# Designing a nanobody against a Brucella phage tail assembly protein

The target is a phage tail assembly protein from Brucella.

Target sequence: MAWKTVTHALKYPVNAGGATISAIVLREPDVDALEAIEDLGIVPGETLKVRQIRGIILALSDQPDTVIGKLHRSDLSELGNLLAPLLSAEEVSAVV

Starting nanobody, numbered sequentially along the chain: EVQLVESGGGLVQAGGSLRLSCVASGITIEDDLMAWYRQPPGNERDWVATIWGDGTQYADSVKGRFTVSRDNAKNTLYLQMNSLEPEDTATYYCWDLSSFIWGQGTLVTVSS

A model of the two together, with the target as the first chain:
Amino acid sequence: MAWKTVTHALKYPVNAGGATISAIVLREPDVDALEAIEDLGIVPGETLKVRQIRGIILALSDQPDTVIGKLHRSDLSELGNLLAPLLSAEEVSAVV
Amino acid sequence: EVQLVESGGGLVQAGGSLRLSCVASGITIEDDLMAWYRQPPGNERDWVATIWGDGTQYADSVKGRFTVSRDNAKNTLYLQMNSLEPEDTATYYCWDLSSFIWGQGTLVTVSS
Repeated sequence: MAWKTVTHALKYPVNAGGATISAIVLREPDVDALEAIEDLGIVPGETLKVRQIRGIILALSDQPDTVIGKLHRSDLSELGNLLAPLLSAEEVSAVV
Repeated sequence: EVQLVESGGGLVQAGGSLRLSCVASGITIEDDLMAWYRQPPGNERDWVATIWGDGTQYADSVKGRFTVSRDNAKNTLYLQMNSLEPEDTATYYCWDLSSFIWGQGTLVTVSS
């Protein structure tokens, strides 16, 4: 059973270490990713900082921070728009 | 407890308008990243619009027709939907990033 992933094609590809990165894959968080997100200090109802959004994306991403840190702002925003399906608590099945 | 409650869905003719509301309780949503998603029958949830700080962003399919806004005094997120098309038929959900929760959804049916 494969983990849920979403892929975003970058409007502005990133050059890192001689490679061109043209897409970011985000995936469902493992425990390490959940801990990393918790460490960002997100407080429900407080304004999210760019650092916090970057940290969530990094935790879920197939790319290192050196790629995430060079994303164009429009790509960061579009990645942020894809987070909800990956971070939502799944509905618990009712078993009668 | 934290809750998001969507309302305002219903049956509307193509070309019509609806305004959806998402009322938050248990948290203050001021300036938080919040989004609207929709799930067409038999399909996955698709992103519709996001509001974050003083910025908004829209999916290409709704740009120019839908407007997301927020009334901090009422702790409410809105989606104004104009020029509705049958393709807009879906259950609409609000999402709050800082609390990681969805609302229950509100059904919009657009008839031709």

Every structure and binding effect described here is a computational prediction, not a measurement.

## CDR3 and CDR1

Round 1 tries L97H in CDR3. Set against the starting design, which is the first parent, the variant is a weaker predicted binder. The binder's Leu97 rests against the target's Leu48 and Leu83, whereas the histidine variant cannot be placed reliably. A polar ring probably suits these hydrophobic neighbours less well than leucine does.

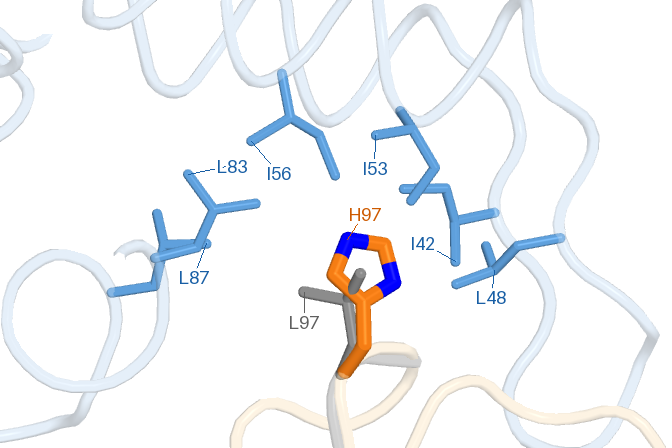
L97H laid onto the parent's pose, with the old side chain gray, the new one orange and target residues, including Leu48 and Leu83, blue. In every panel, a dashed line is a polar contact in that particular model; the description keeps to bonds found in a majority of the models.

Round 2 pairs L33I in CDR1 with F100I in CDR3, and the model expects binding to fall. In the parent, Leu33 grazes the target's Leu48 and Phe100 lies against its Leu87; the variant has no dependable pose. Both positions stay hydrophobic, which suggests that shape or size also matters, though either change could be responsible.

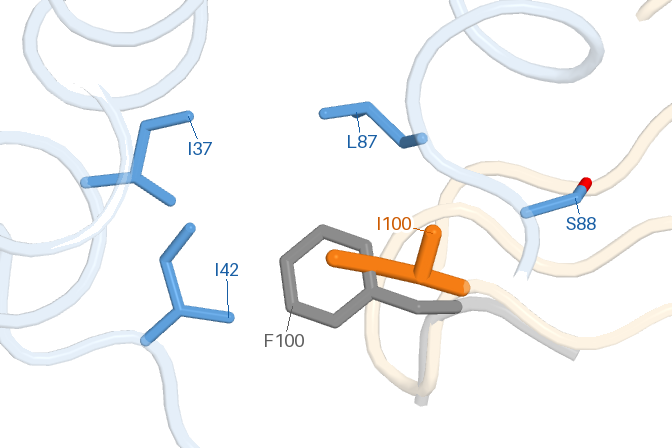
F100I laid onto the parent's pose, with the target's Ile37, Ile42, Leu87 and Ser88.

When round 3 introduces D31G in CDR1 and I101N in CDR3, the modelled complex is much tighter. The binder's Asp31 only brushes the target's Thr47, while Gly31 forms a backbone-to-backbone hydrogen bond with the target's Leu48. Binder position 101 makes no lasting contact before or after. In this parent, glycine may help CDR1 settle against the target's loop, but the two substitutions are not tested apart. Both pass into the new parent.

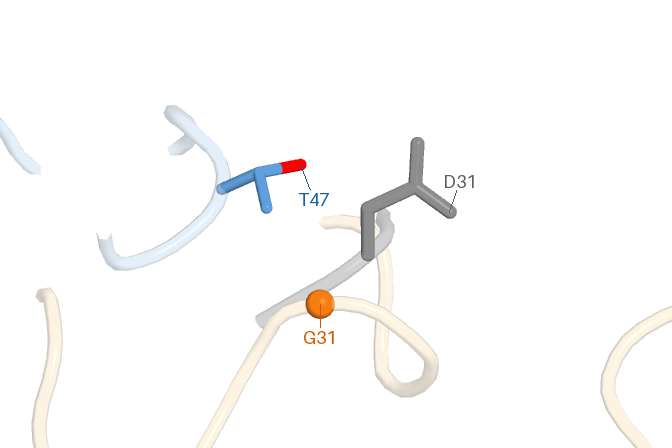
D31G beside the target's Thr47.

Round 4 combines A35V in CDR1 with L97E, giving a far weaker predicted binder than the parent. The binder's Ala35 lightly touches the target's Ala84, and its Leu97 meets the target's Leu48. After the change, no reliable arrangement emerges. Placing a carboxylate among hydrophobic side chains is a likely cost, and the bulkier valine may add to it.

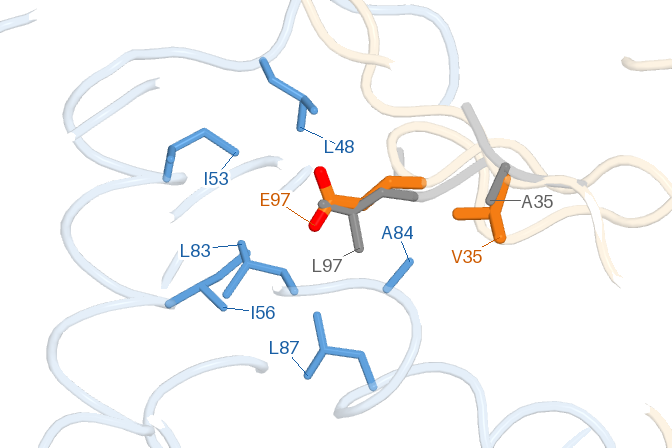
L97E and A35V laid onto the parent's pose, near the target's Leu48, Leu83 and Ala84.

For L33S with L97S in round 5, the model expects binding to fall steeply. The parent's Leu33 skims the target's Leu48, Gly80, Leu83 and Ala84, and its Leu97 presses on that same Leu48. How the variant would sit is uncertain. Two small, polar serines presumably leave this nonpolar surface poorly covered.

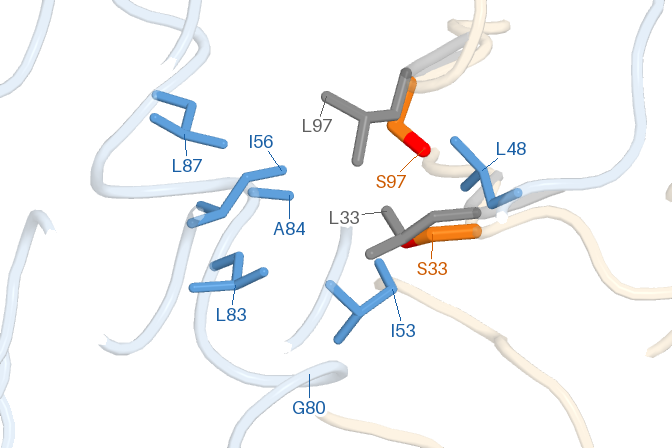
L33S and L97S laid onto the parent's pose, near the target's Leu48, Gly80, Leu83 and Ala84.

## CDR1 and CDR2 along the target's loop and helix

When round 6 introduces D32N in CDR1 and D54G in CDR2, the predicted complex is tighter. The binder's Asp32 hardly reaches the target's Leu48, but Asn32 hydrogen-bonds to that residue's backbone and lies against the neighbouring Thr47. In CDR2, Asp54 forms a salt bridge with the target's Arg73, whereas Gly54 merely brushes the target's Ser77.

Hydrogen bonds also appear elsewhere: from the binder's Ile51 and Gly53 backbones to the target's Asn81 and Ser77, respectively, and from the binder's Ser98 to the backbone of the target's Gly45. Together these gains seem to outweigh the lost salt bridge, although neither substitution can take sole credit. This variant becomes the parent.

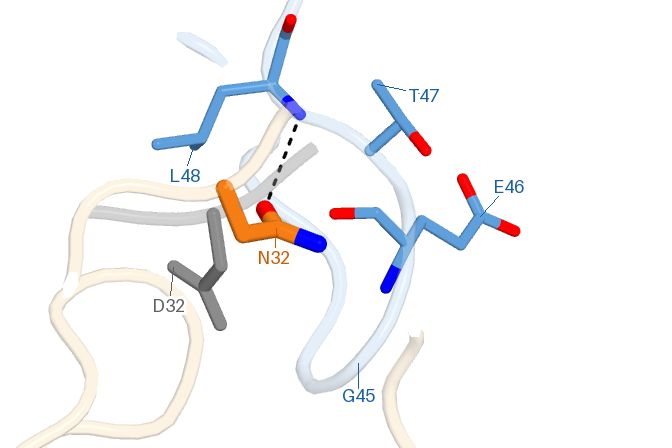
D32N beside the target's Gly45, Glu46, Thr47 and Leu48.

Round 7 makes G26D and A35L, both in CDR1. Set against the parent, this variant is predicted to bind far more weakly. Asp26 loses the faint contact that the binder's Gly26 has with the target's Gly45. The binder's Leu35 leans on the target's Asn81, where alanine only grazes the target's Ala84.

The whole binder shifts. Its framework Tyr37 gives up a hydrogen bond to the target's Ser88 for one to the backbone of the target's Asn81, and its Trp47 moves from the target's Pro85 to that same Asn81. Both larger residues tried at position 35 occur in much poorer variants, suggesting limited room, though neither is tested alone.

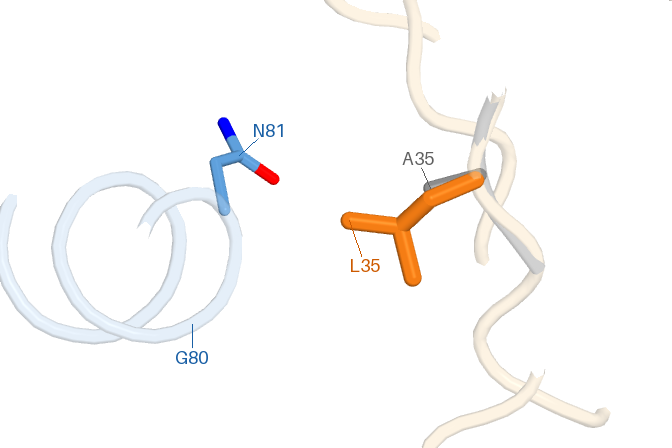
A35L with the parent laid onto the variant's pose, beside the target's Gly80 and Asn81.

For L33F alone in round 8, binding is expected to drop sharply. The binder's Leu33 lightly touches the target's Leu48, Ile53, Gly80, Leu83 and Ala84, while Phe33 presses on the target's Gly80 and Asn81. Again the pose moves, parting the binder's Asn32, Tyr37 and Trp47 from the target's Thr47, Ser88 and Pro85, respectively. New contacts form around the target's Asn81 but apparently do not compensate. The ring is probably too bulky here: light contact need not mean spare room.

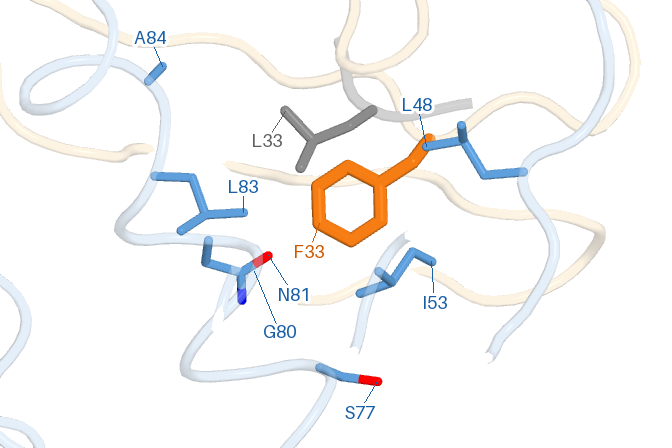
L33F among the target's Leu48, Ile53, Gly80, Asn81 and Ala84.

When round 9 brings I51V and W52Q into CDR2, the modelled complex is much weaker. The parent's Trp52 spreads over the target's Ile53, Leu76, Ser77 and Gly80, and the backbones of binder residues 51 and 52 hydrogen-bond to the target's Asn81. In the variant, Gln52 offers only a hydrogen bond to the target's Ser77, and Val51 has no stable contact.

The binder shifts, and its Asn32 and Tyr37 lose hydrogen bonds to the target's Leu48 and Ser88, respectively. Loss of the broad aromatic face is a plausible cause, though the valine may contribute.

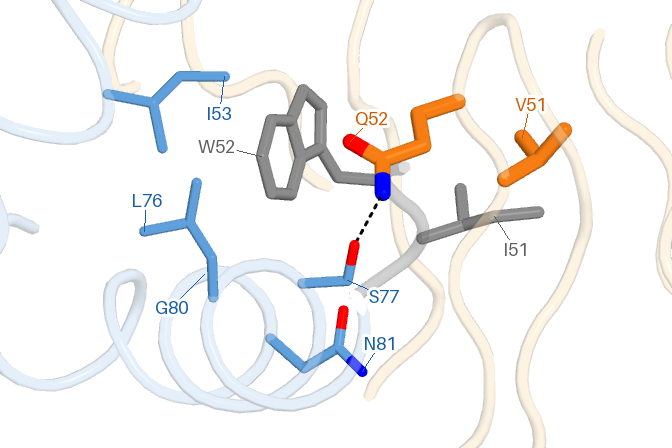
W52Q and I51V with the target's Ile53, Leu76, Ser77, Gly80 and Asn81.

Round 10 joins N32G to S99D in CDR3, and the variant is a far weaker predicted binder than the parent. The binder's Asn32 holds the target's loop at Thr47 and Leu48, and its Ser99 rests on Pro44 of that loop. The variant cannot be positioned with confidence. Glycine removes the amide side chain, and aspartate brings a charge against a nonpolar ring; either might loosen the hold on the loop.

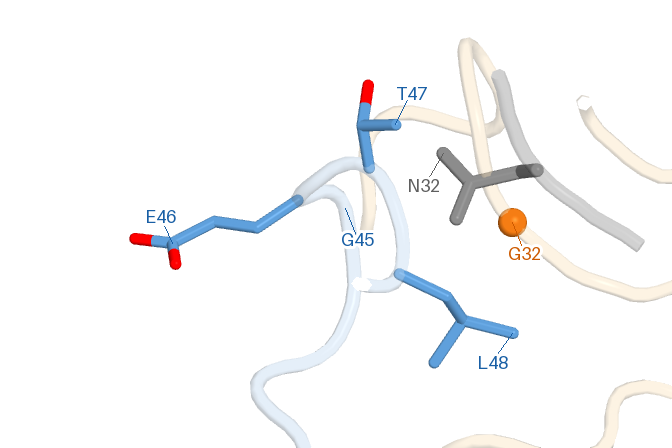
N32G beside the target's loop from Gly45 to Leu48.

For T50E in CDR2, round 11, the model expects binding to fall. The binder's Thr50 sits against the target's Asn81. Glu50 keeps that contact and also reaches the target's Ala84, hydrogen-bonding to its backbone, while the binder's Leu33 and Ser98 gain packing. These added contacts do not explain the decline. One possibility is the cost of stripping water from a charged group.

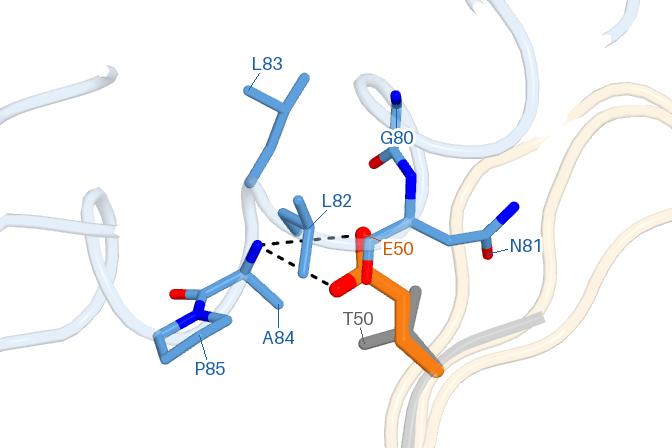
T50E against the target's helix from Gly80 to Pro85.

When round 12 introduces W52F and G53D in CDR2, the predicted complex is about as tight as before. The binder's Phe52 retains tryptophan's packing against the target's Ile53 and Gly80, but not against Leu76 and Ser77. The binder's Asp53 keeps glycine's backbone hydrogen bond to that Ser77 and adds side-chain packing and hydrogen bonding there.

Meanwhile, backbone bonds from the binder's Ile51 and Gly55 to the target's Asn81 disappear. Gains and losses may cancel, so a smaller aromatic ring seems tolerable, at least alongside this aspartate. The parent is kept.

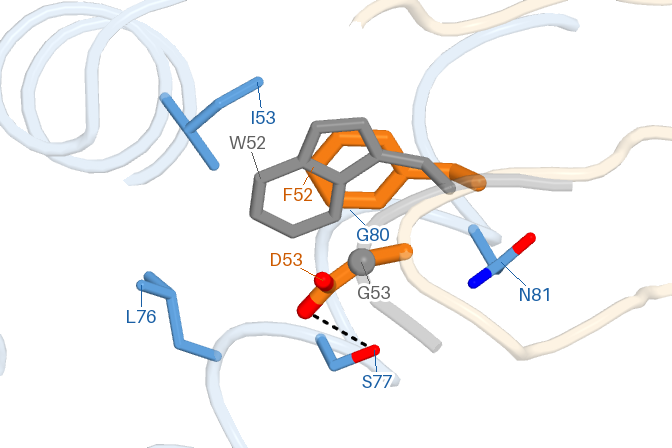
W52F and G53D with the target's Ile53, Leu76, Ser77, Gly80 and Asn81.

## CDR1 near the target's Thr47

Round 13 makes G31N and N32Y. Compared with the parent, the variant is computed to be a much weaker binder. The parent's Gly31 lies lightly against the target's Thr47 and Leu48, which its Asn32 engages through packing and a hydrogen bond. No trustworthy pose is found for the variant. Tyrosine probably cannot reproduce the compact amide's geometry, though the change at position 31 may share the blame.

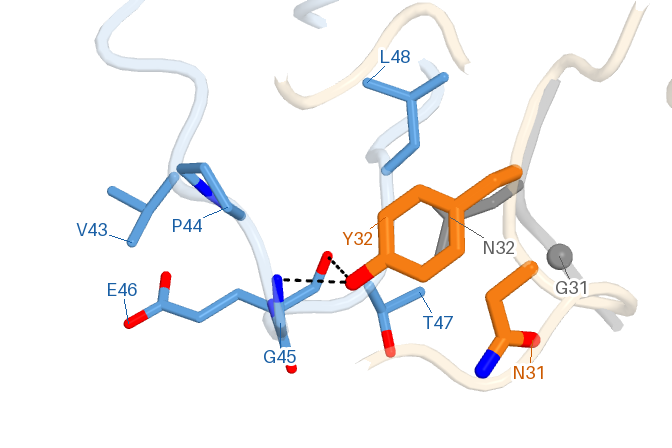
N32Y and G31N beside the target's loop from Val43 to Leu48.

For E30G in round 14, the model expects binding to hold. The binder's Glu30 only skims the target's Thr47, and Gly30 makes no persistent contact. The binder's Asn32 also stops packing against that threonine, at little apparent cost. The glutamate side chain looks dispensable, but the substitution is not carried forward.

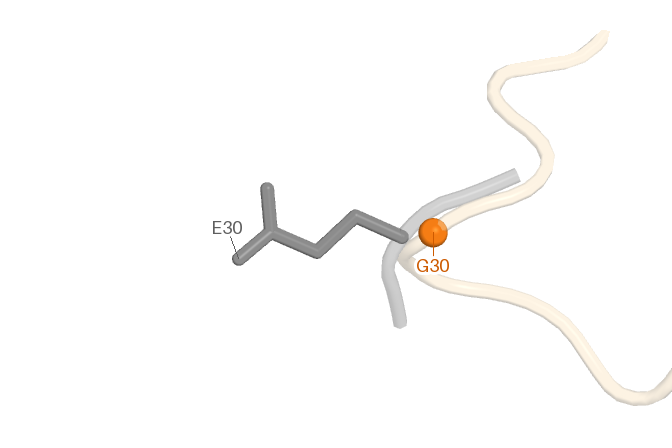
E30G, with no target residue near enough to draw.

When round 15 puts E30P at the same position, the modelled complex is weaker. As with glycine, the light touch on the target's Thr47 goes, along with the packing by the binder's Asn32, so contacts cannot explain the difference. Proline's ring restricts the backbone and may disfavor the shape that CDR1 needs.

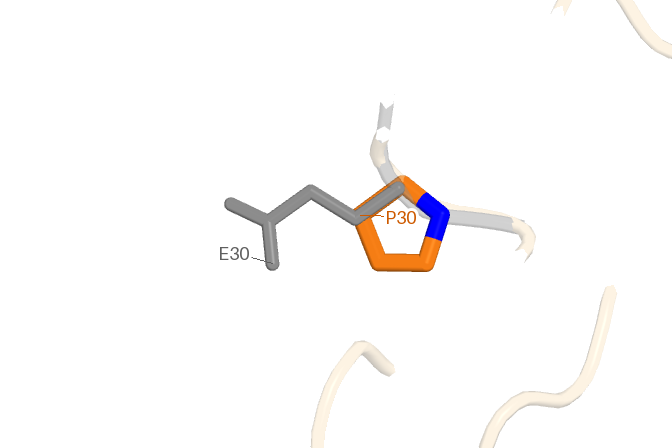
E30P, shown without target residues because none lies close enough.

## Around the target's Ser77, Asn81 and Thr47

Round 16 tries T50S, and the variant is a stronger predicted binder than the parent. Like threonine, the binder's Ser50 rests against the target's Asn81, but it also hydrogen-bonds to that residue's backbone. The binder's Leu33 now packs against the target's Gly80, and its Trp52 gains a backbone hydrogen bond to the target's Ser77. Removing a methyl group while keeping the hydroxyl may let CDR2 fit the helix more closely, consistent with the poorer result for the larger glutamate. T50S joins the parent.

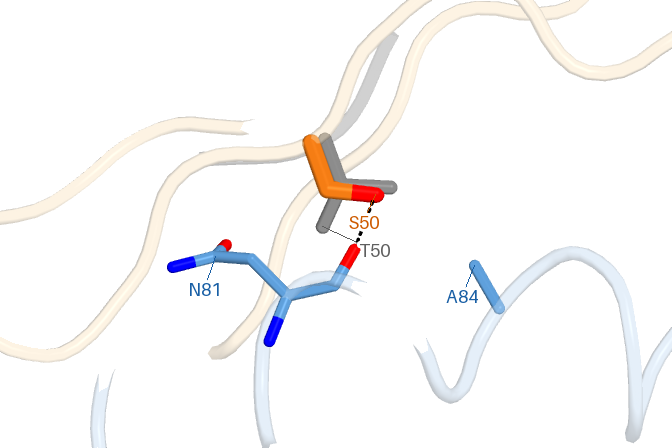
T50S beside the target's Asn81 and Ala84.

For G31D in CDR1 with G55S in CDR2, round 17, binding is expected to stay about the same. The binder's Asp31 keeps the backbone bond to the target's Leu48 and adds packing and a hydrogen bond to the adjacent Thr47, so that backbone bond does not require glycine here. The binder's Ser55 keeps glycine's backbone bond to the target's Asn81, trades the one to Ser77 for packing, and hydrogen-bonds to the target's Glu78.

Contacts lost by the binder's Asn32, Trp52 and Trp102 may offset these gains. Neither substitution is kept.

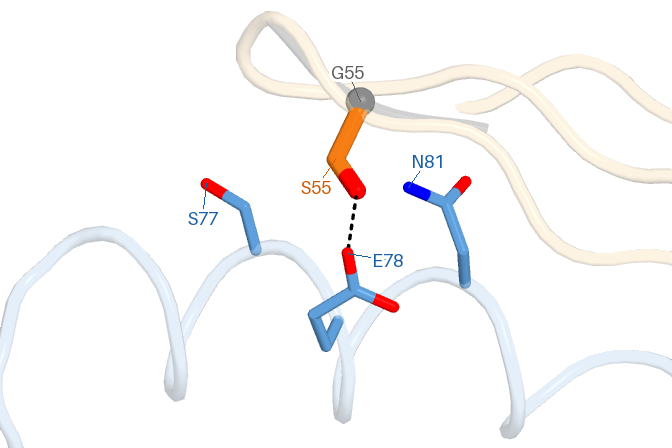
G55S beside the target's Ser77, Glu78 and Asn81.

## The whole interface

The best design is the round 16 variant, which carries D31G, D32N, T50S, D54G and I101N and is predicted to bind far better than the start.

Final sequence: EVQLVESGGGLVQAGGSLRLSCVASGITIEGNLMAWYRQPPGNERDWVASIWGGGTQYADSVKGRFTVSRDNAKNTLYLQMNSLEPEDTATYYCWDLSSFNWGQGTLVTVSS

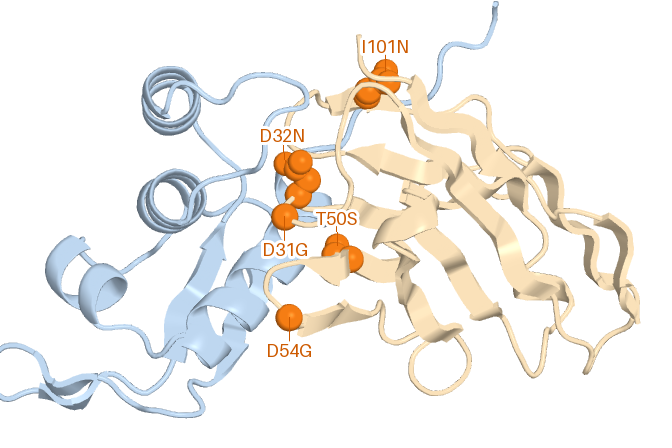
The final complex, with the target pale blue, the binder pale orange and the side chains that differ from the start as orange spheres.

The predictions favor a binder that hydrogen-bonds to the backbone of the target's loop from Gly45 to Leu48. The binder's Gly31, Asn32 and Ser98 do this, with asparagine the best residue seen at position 32. Aspartate at 31 is tolerated in the final setting, at least together with G55S.

Along the target's helix, the model favors a small hydroxyl side chain at binder position 50, an aromatic ring at 52, and a CDR2 backbone close enough to bond with the target's Ser77 and Asn81. The binder's Tyr37, Trp47, Trp95, Phe100 and Trp102 supply aromatic packing along the target's stretch from Ala84 to Ser88, though most are never varied. Leucine is preferred at binder positions 33 and 97, facing the largely nonpolar surface around the target's Leu48, Ile56 and Gly80.

In the binder, the predictions argue against polar or charged residues at 97, phenylalanine at 33, glutamate at 50 and proline at 30. Less certainly, because the evidence comes from paired substitutions, they also discourage enlarging Ala35, replacing Asn32, or removing the aromatic ring at 52 or 100.